# Substitutions in a minibinder against a biotin attachment protein

The target was a biotin attachment protein from Burkholderiales.

Target sequence: MKSICAIVSGRVIQCLRLEGDQVQPGDEVLKIESMKMEIPVETEISGCIAKWLVKEGDDVQEGQVVAELS

Starting binder: RRELRRLLRKARRYINREDLERAREILGKLKRAAKRDHPELYREVKKAYRLASKQFDRWRTEGIDEEEKREFFKVLRVKFRRIERVAREELNQ

Predicted complex (target, then binder):
């Protein structure tokens, strides 16, 4: 299973992609608010977003899987 | 090509030292040096430069504590590792 992980602990501000979207390395997929900063999370791998495991408003921890790719 | 490698080494040094002002300055130089001939490197550096610039402006006007600085540099190091990977691919061709 391929996945995208949060790079920092914080709160999800916005999911920038929809399930079914194709992404490439470097694409921004999620914004996390951490310590008064909006931090974009990028995928490091290509694939189709199969499932979001988090939603806007959720608290996430550094390293937590936020999306599954196919 | 040699200039880009020098700038990458300087950027790595200042990022490791958590020197935001100098890291931002070097990322700006790296961005400009990559613009003409290295579009993928330019794109990745530009993203890191924008983030560093926003944080530098905040620090100047509002101040920032050491924990926020440490967390910011964790994020910046992640983005810089991608810059280095892209640079290796483009400069070793």
């Amino acid at each position: 299973m391929k996945s995208i992980c949060a790079i920092v602990s914080g709160r999800v501000i916005q999911c920038l992609r929809l399930e079914g979207d194709q992404v490439q390395p470097g694409d921004e997929v999620l914004k996390i608010e951490s310590m008064k900063m909006e931090i974009p999370v990028e995928t490091e791998i290509s694939g189709c977003i199969a499932k979001w495991l988090v939603k806007e408003g959720d608290d996430v921890q550094e390293g937590q899987v936020v999306a599954e790719l196919s | 090509r040699r200039e880009l490698r020098r700038l990458l080494r300087k950027a790595r040094r200042y990022i490791n030292r958590e020197d935001l002002e100098r890291a931002r300055e070097i990322l700006g130089k790296l961005k400009r040096a990559a613009k003409r001939d290295h579009p993928e490197l330019y794109r990745e550096v530009k993203k890191a430069y924008r983030l560093a610039s926003k944080q530098f402006d905040r620090w100047r006007t509002e101040g920032i504590d050491e924990e926020e600085k440490r967390e910011f540099f964790k994020v910046l190091r992640v983005k810089f590792r991608r810059i280095e990977r892209v640079a290796r691919e483009e400069l070793n061709q």

All structures and binding outcomes described here were computed, not measured.

## Design 1: R85I

R85, in the binder's fourth helix, only grazed target E44. The binder with R85I was predicted to be comparable to the starting design, which was retained. Isoleucine made no lasting contact, and the arginine had apparently contributed little.

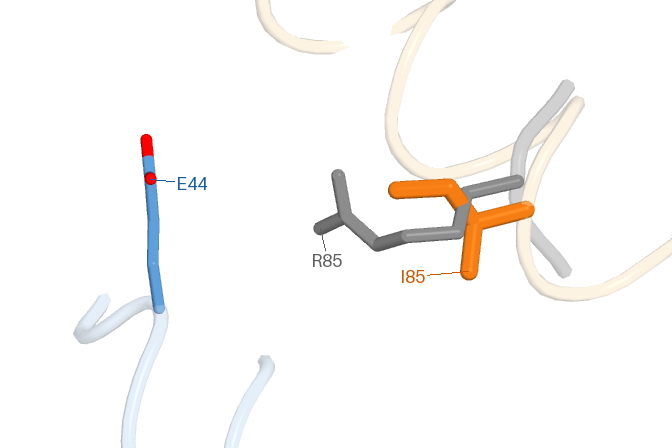
R85I near target E44, with the old side chain in gray, the new one in orange and the target in blue. Only one of the repeated predictions is pictured each time, with dashes for its possible hydrogen bonds; the description keeps to bonds found in a majority of the models.

## Design 2: R82T

Binder R82, a turn earlier, rested against target P25 and hydrogen-bonded to its backbone. R82T weakened predicted binding. The variant could not be placed reliably on the target, perhaps because threonine was too short to reach that loop.

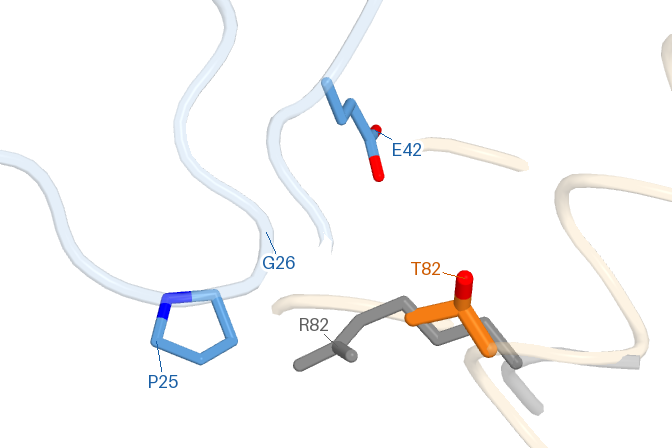
R82T with target P25, G26 and E42.

## Design 3: V75G

Binder V75, also in helix 4, packed against target I39. The computed effect of V75G on binding was negative. No dependable bound arrangement emerged. Glycine offers no side chain to bury and tends to loosen helices, and either property could have mattered.

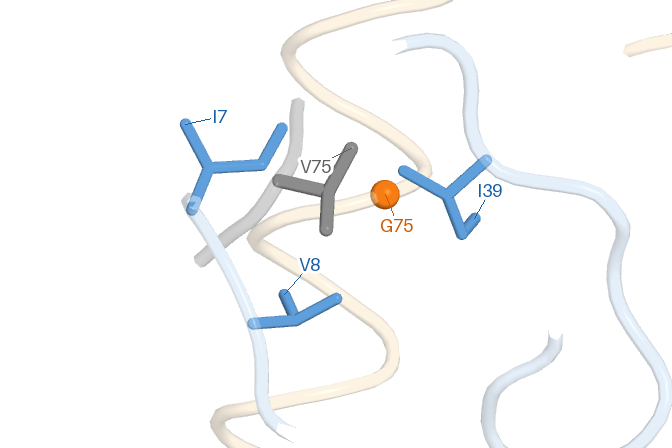
V75G with target I7, V8 and I39.

## Design 4: E44D/R58Q

In helix 3, binder E44 lay near target E42 and binder R58 near target K36, each facing a like charge. Against the starting design, E44D/R58Q likely won on predicted binding, and it became the best design so far.

D44 had no steady partner, while Q58 brushed target M35, K36 and M37. Binder K47 exchanged its hydrogen bond to the target G26 backbone for a salt bridge with target E28. Binder K54 now lay against target M37, and binder E62 paired with target K36. Shortening the acid and neutralizing the arginine plausibly eased repulsion, although neither substitution was tested alone.

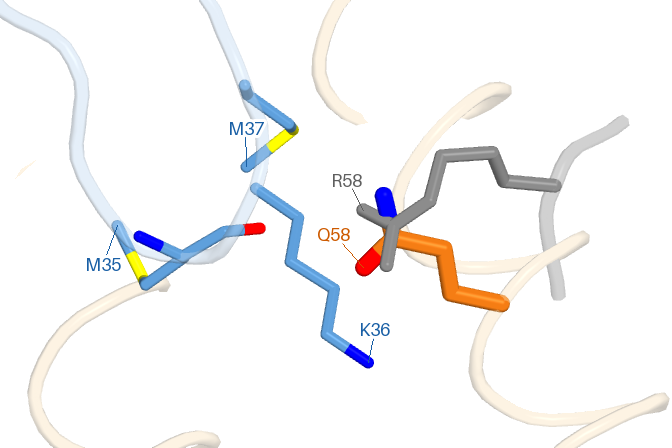
R58Q with target M35, K36 and M37.

## Design 5: R82T

With E44D/R58Q carried forward, binder R82 formed a salt bridge with target E44. Here R82T hurt predicted binding badly. The complex was left poorly defined, consistent with a short, neutral side chain being unable to replace the ion pair.

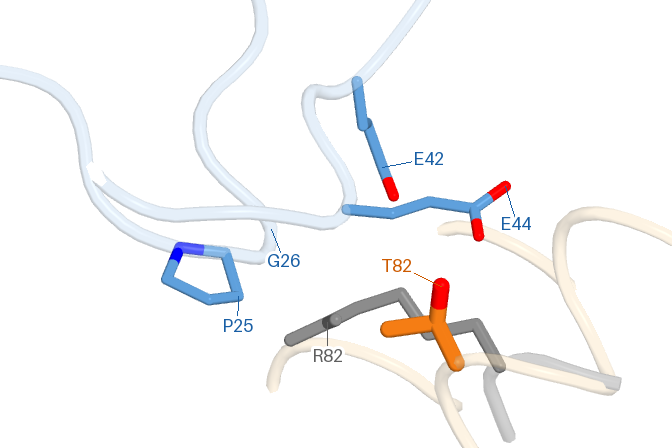
R82T with target P25, G26, E42 and E44.

## Design 6: E71L

Binder E71, in helix 4, touched target M35 but sat near the like charge of target E62. Compared with the best design so far, E71L came out worse in the predictions.

Leucine packed against target V8, S34, M35 and M37, and contacts changed elsewhere. The gains included a salt bridge from binder R43 to target D27, but binder K47, K54 and E62 lost their respective links to target E28, M37 and K36. Those losses may have outweighed the better local packing.

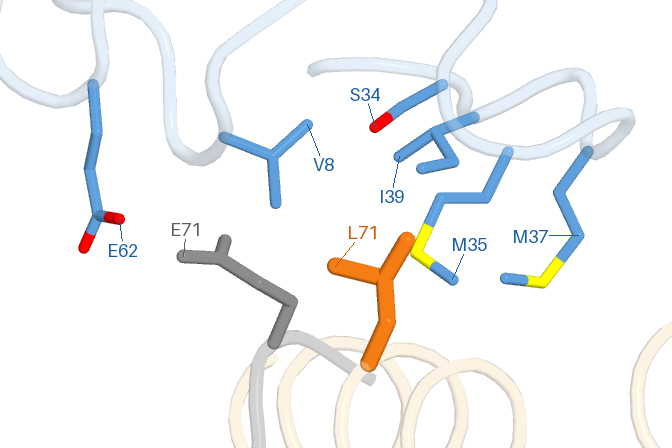
E71L with target V8, S34, M35, M37, I39 and E62.

## Design 7: V78F

Binder V78, in helix 4, made only glancing contact with target I7. The binder with V78F was predicted to be weaker than the best design so far. The ring lay against target I7 and E44. This added contact did not explain the result, though crowding a charged group with a nonpolar ring can be costly.

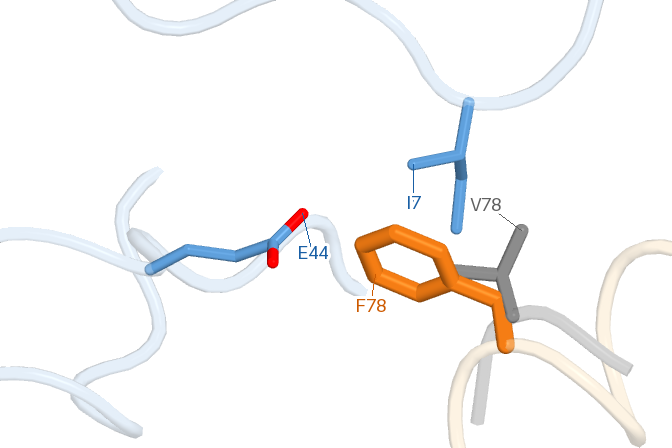
V78F with target I7 and E44.

## Design 8: R43H/V75Q

Binder R43, in helix 3, skimmed target G26, while binder V75 sat against target V8 and I39. R43H/V75Q greatly weakened predicted binding. The variant had no trustworthy placement. A polar amide would be expected to suit that nonpolar patch poorly, but the effects of the two substitutions were not separated.

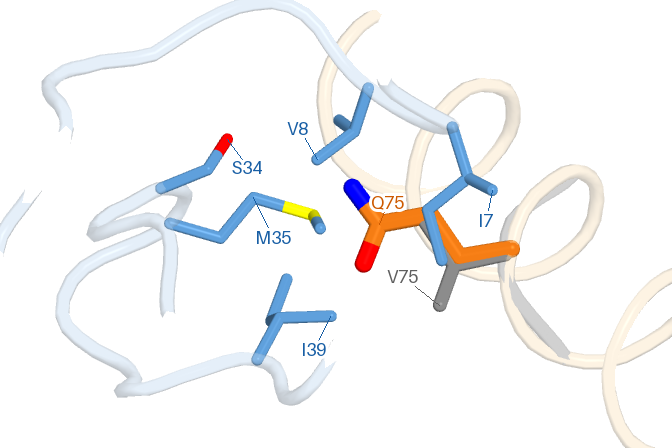
V75Q, laid onto the earlier design's pose, with target I7, V8, S34, M35 and I39.

## Design 9: R82I

Binder R82 was still paired with target E44. The modelled effect of R82I on binding was negative. Isoleucine packed against target E42 and E44, and binder R81 formed a salt bridge to the latter, while binder K47 and R85 lost theirs to these acids. A hydrocarbon side chain probably covered the charges without compensating for them.

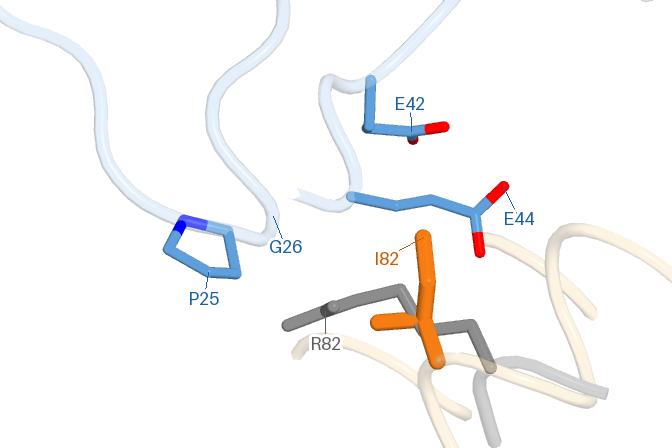
R82I with target P25, G26, E42 and E44.

## Design 10: R85K

In the best design so far, binder R85 also formed a salt bridge with target E44. Against that design, R85K likely tied on predicted binding and was not adopted. Lysine held no persistent contact, which suggested that this bridge was dispensable.

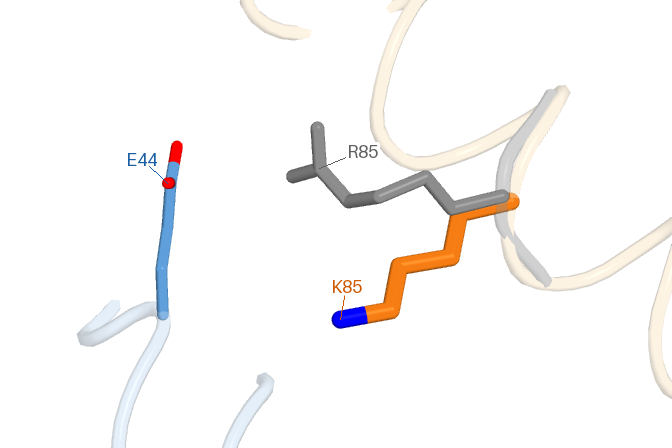
R85K with target E44.

## Design 11: K79Q

Binder K79, in helix 4, donated a hydrogen bond to the backbone of target P40 and formed a salt bridge with target E42. K79Q severely hurt predicted binding. No reliable binding mode was found. Glutamine can donate hydrogen bonds, but it lacks the charge and reach that probably let lysine engage both groups on this strand.

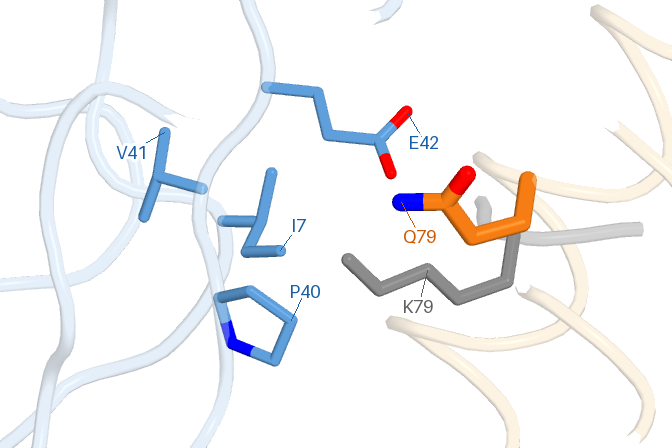
K79Q with target I7, P40, V41 and E42.

## Design 12: L51A/R85M

Binder L51, in helix 3, lightly touched target M37, E38 and I39, and binder R85 paired with target E44. Relative to the best design so far, L51A/R85M was computed to be far worse. Its position on the target was uncertain. The earlier tolerance at position 85 made the loss of leucine's bulk a possible cause, but no design isolated it.

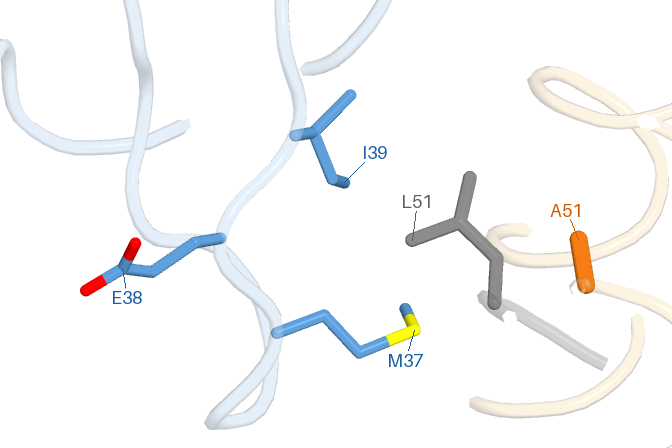
L51A with target M37, E38 and I39.

## Design 13: K74F

Binder K74, in helix 4, formed a salt bridge with target E62. The binder with K74F was predicted to be much weaker than the best design so far. Phenylalanine rested against the same glutamate, presumably shielding it from water while supplying no countercharge.

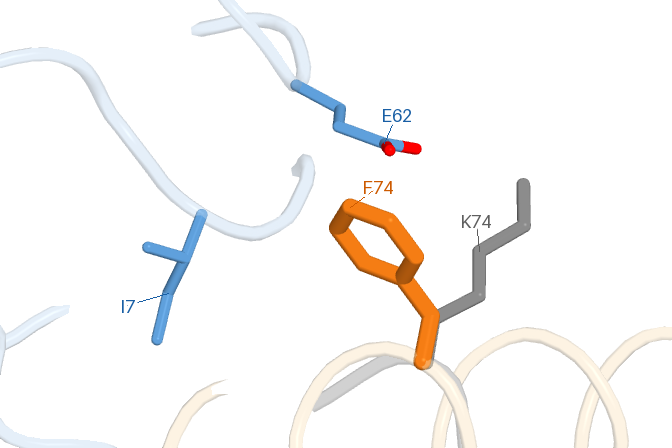
K74F with target I7 and E62.

## Design 14: K47R

Binder K47, in helix 3, lay against target E28 and formed salt bridges with it and target E42. K47R improved predicted binding and was carried forward.

Arginine kept those contacts and added a hydrogen bond to the backbone of target G26. Binder R43 also settled against G26, and binder K79 against E42. The broad guanidinium group seemed able to serve the acids and the backbone at once, whereas lysine had tended to reach either G26 or E28.

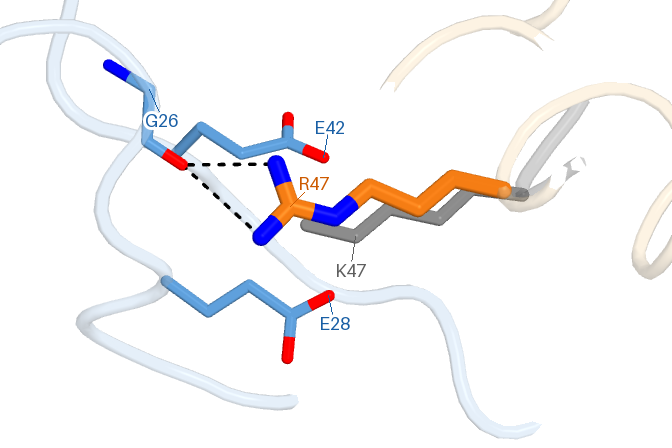
K47R with target G26, E28 and E42.

## Design 15: E71L

With K47R in place, binder E71 remained close to the like charge of target E62. The predicted effect of E71L on binding was strongly negative.

Leucine again met target V8, S34, M35 and M37, and the binder shifted on the target. Binder R43 gained bonds to target P25 and D27, but binder D44 approached the like charge of target E42. Binder K54, E62 and F72 lost their respective contacts with target M37, K36 and M35. As before, accommodating leucine appeared to disturb the wider interface.

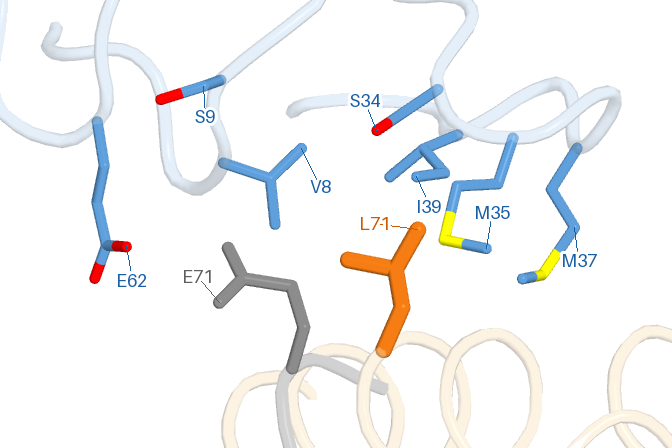
E71L with target V8, S9, S34, M35, M37, I39 and E62.

## Design 16: Q55Y

Binder Q55, in helix 3, packed against target M37. Against the best design so far, Q55Y likely won on predicted binding, and it was kept. Tyrosine lay on the same methionine, and binder Q58 gained a hydrogen bond to the backbone of target M35. Aromatic rings associate favorably with methionine, so the gain may have reflected better packing along with the new bond nearby.

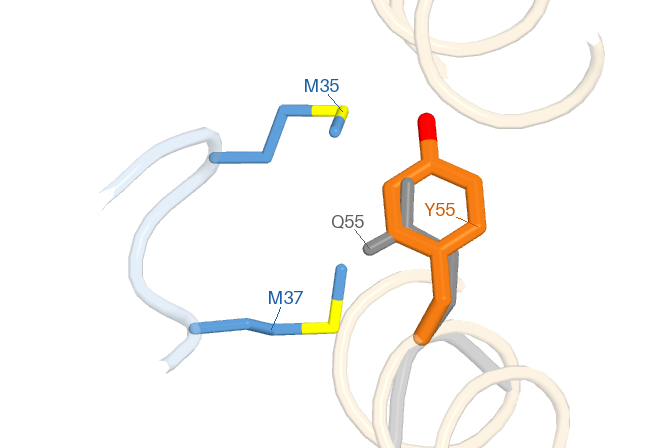
Q55Y with target M35 and M37.

## Design 17: R82T

Binder R82 now both hydrogen-bonded to the backbone of target P25 and paired with target E44. In this setting, R82T hurt predicted binding greatly. Threonine found no stable partner, and binder R85 also lost its bridge to target E44. The gains in helix 3 apparently could not make up for the missing arginine.

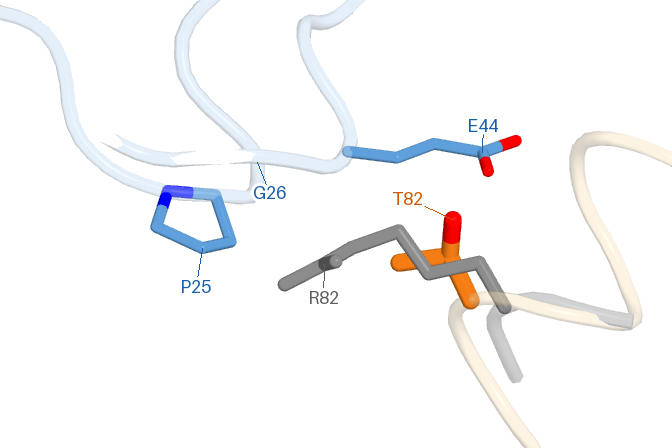
R82T with target P25, G26 and E44.

## The final design: E44D/K47R/Q55Y/R58Q

Design 16 was the best overall. It was predicted to bind far better than the starting design, and its interface was modelled with confidence. All its substitutions lay in helix 3.

Final binder: RRELRRLLRKARRYINREDLERAREILGKLKRAAKRDHPELYRDVKRAYRLASKYFDQWRTEGIDEEEKREFFKVLRVKFRRIERVAREELNQ

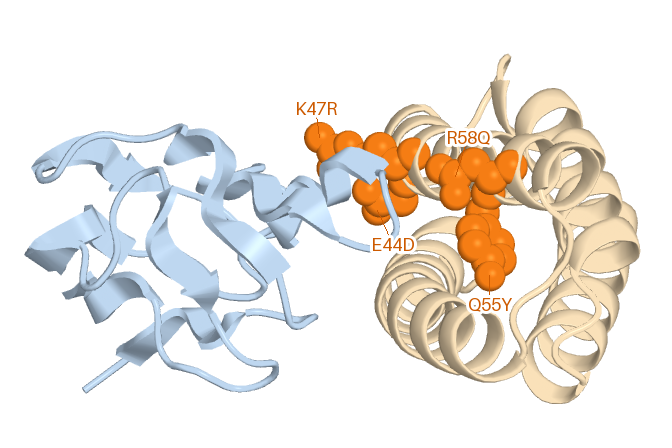
The final complex, with the target in pale blue, the binder in pale orange and the side chains of E44D/K47R/Q55Y/R58Q as orange spheres.

## What the target wanted from a binder

The predictions favored long, positive side chains facing the target's acids. Binder R47 met target E28 and E42, K74 met target E62, K79 met target E42, and R82 met target E44. R47, K79 and R82 also hydrogen-bonded to the target backbone. Arginine was preferred to lysine at binder position 47, while position 85 tolerated isoleucine or lysine.

Across the nonpolar surface, they favored binder V75 against target V8 and I39, and aromatic residues at the methionines, with binder Y55 on target M37 and binder F72 on both M35 and M37. Binder D44 and Q58 were favored as a pair, probably because they reduced repulsion, and binder E62 supplied a countercharge for target K36.

The changes to avoid, according to the predictions, were neutral replacements at binder positions 74, 79 and 82, glycine at 75, and the pairs R43H/V75Q and L51A/R85M. Leucine at 71 and phenylalanine at 78 were also disfavored, even though each touched more of the target than the residue it replaced.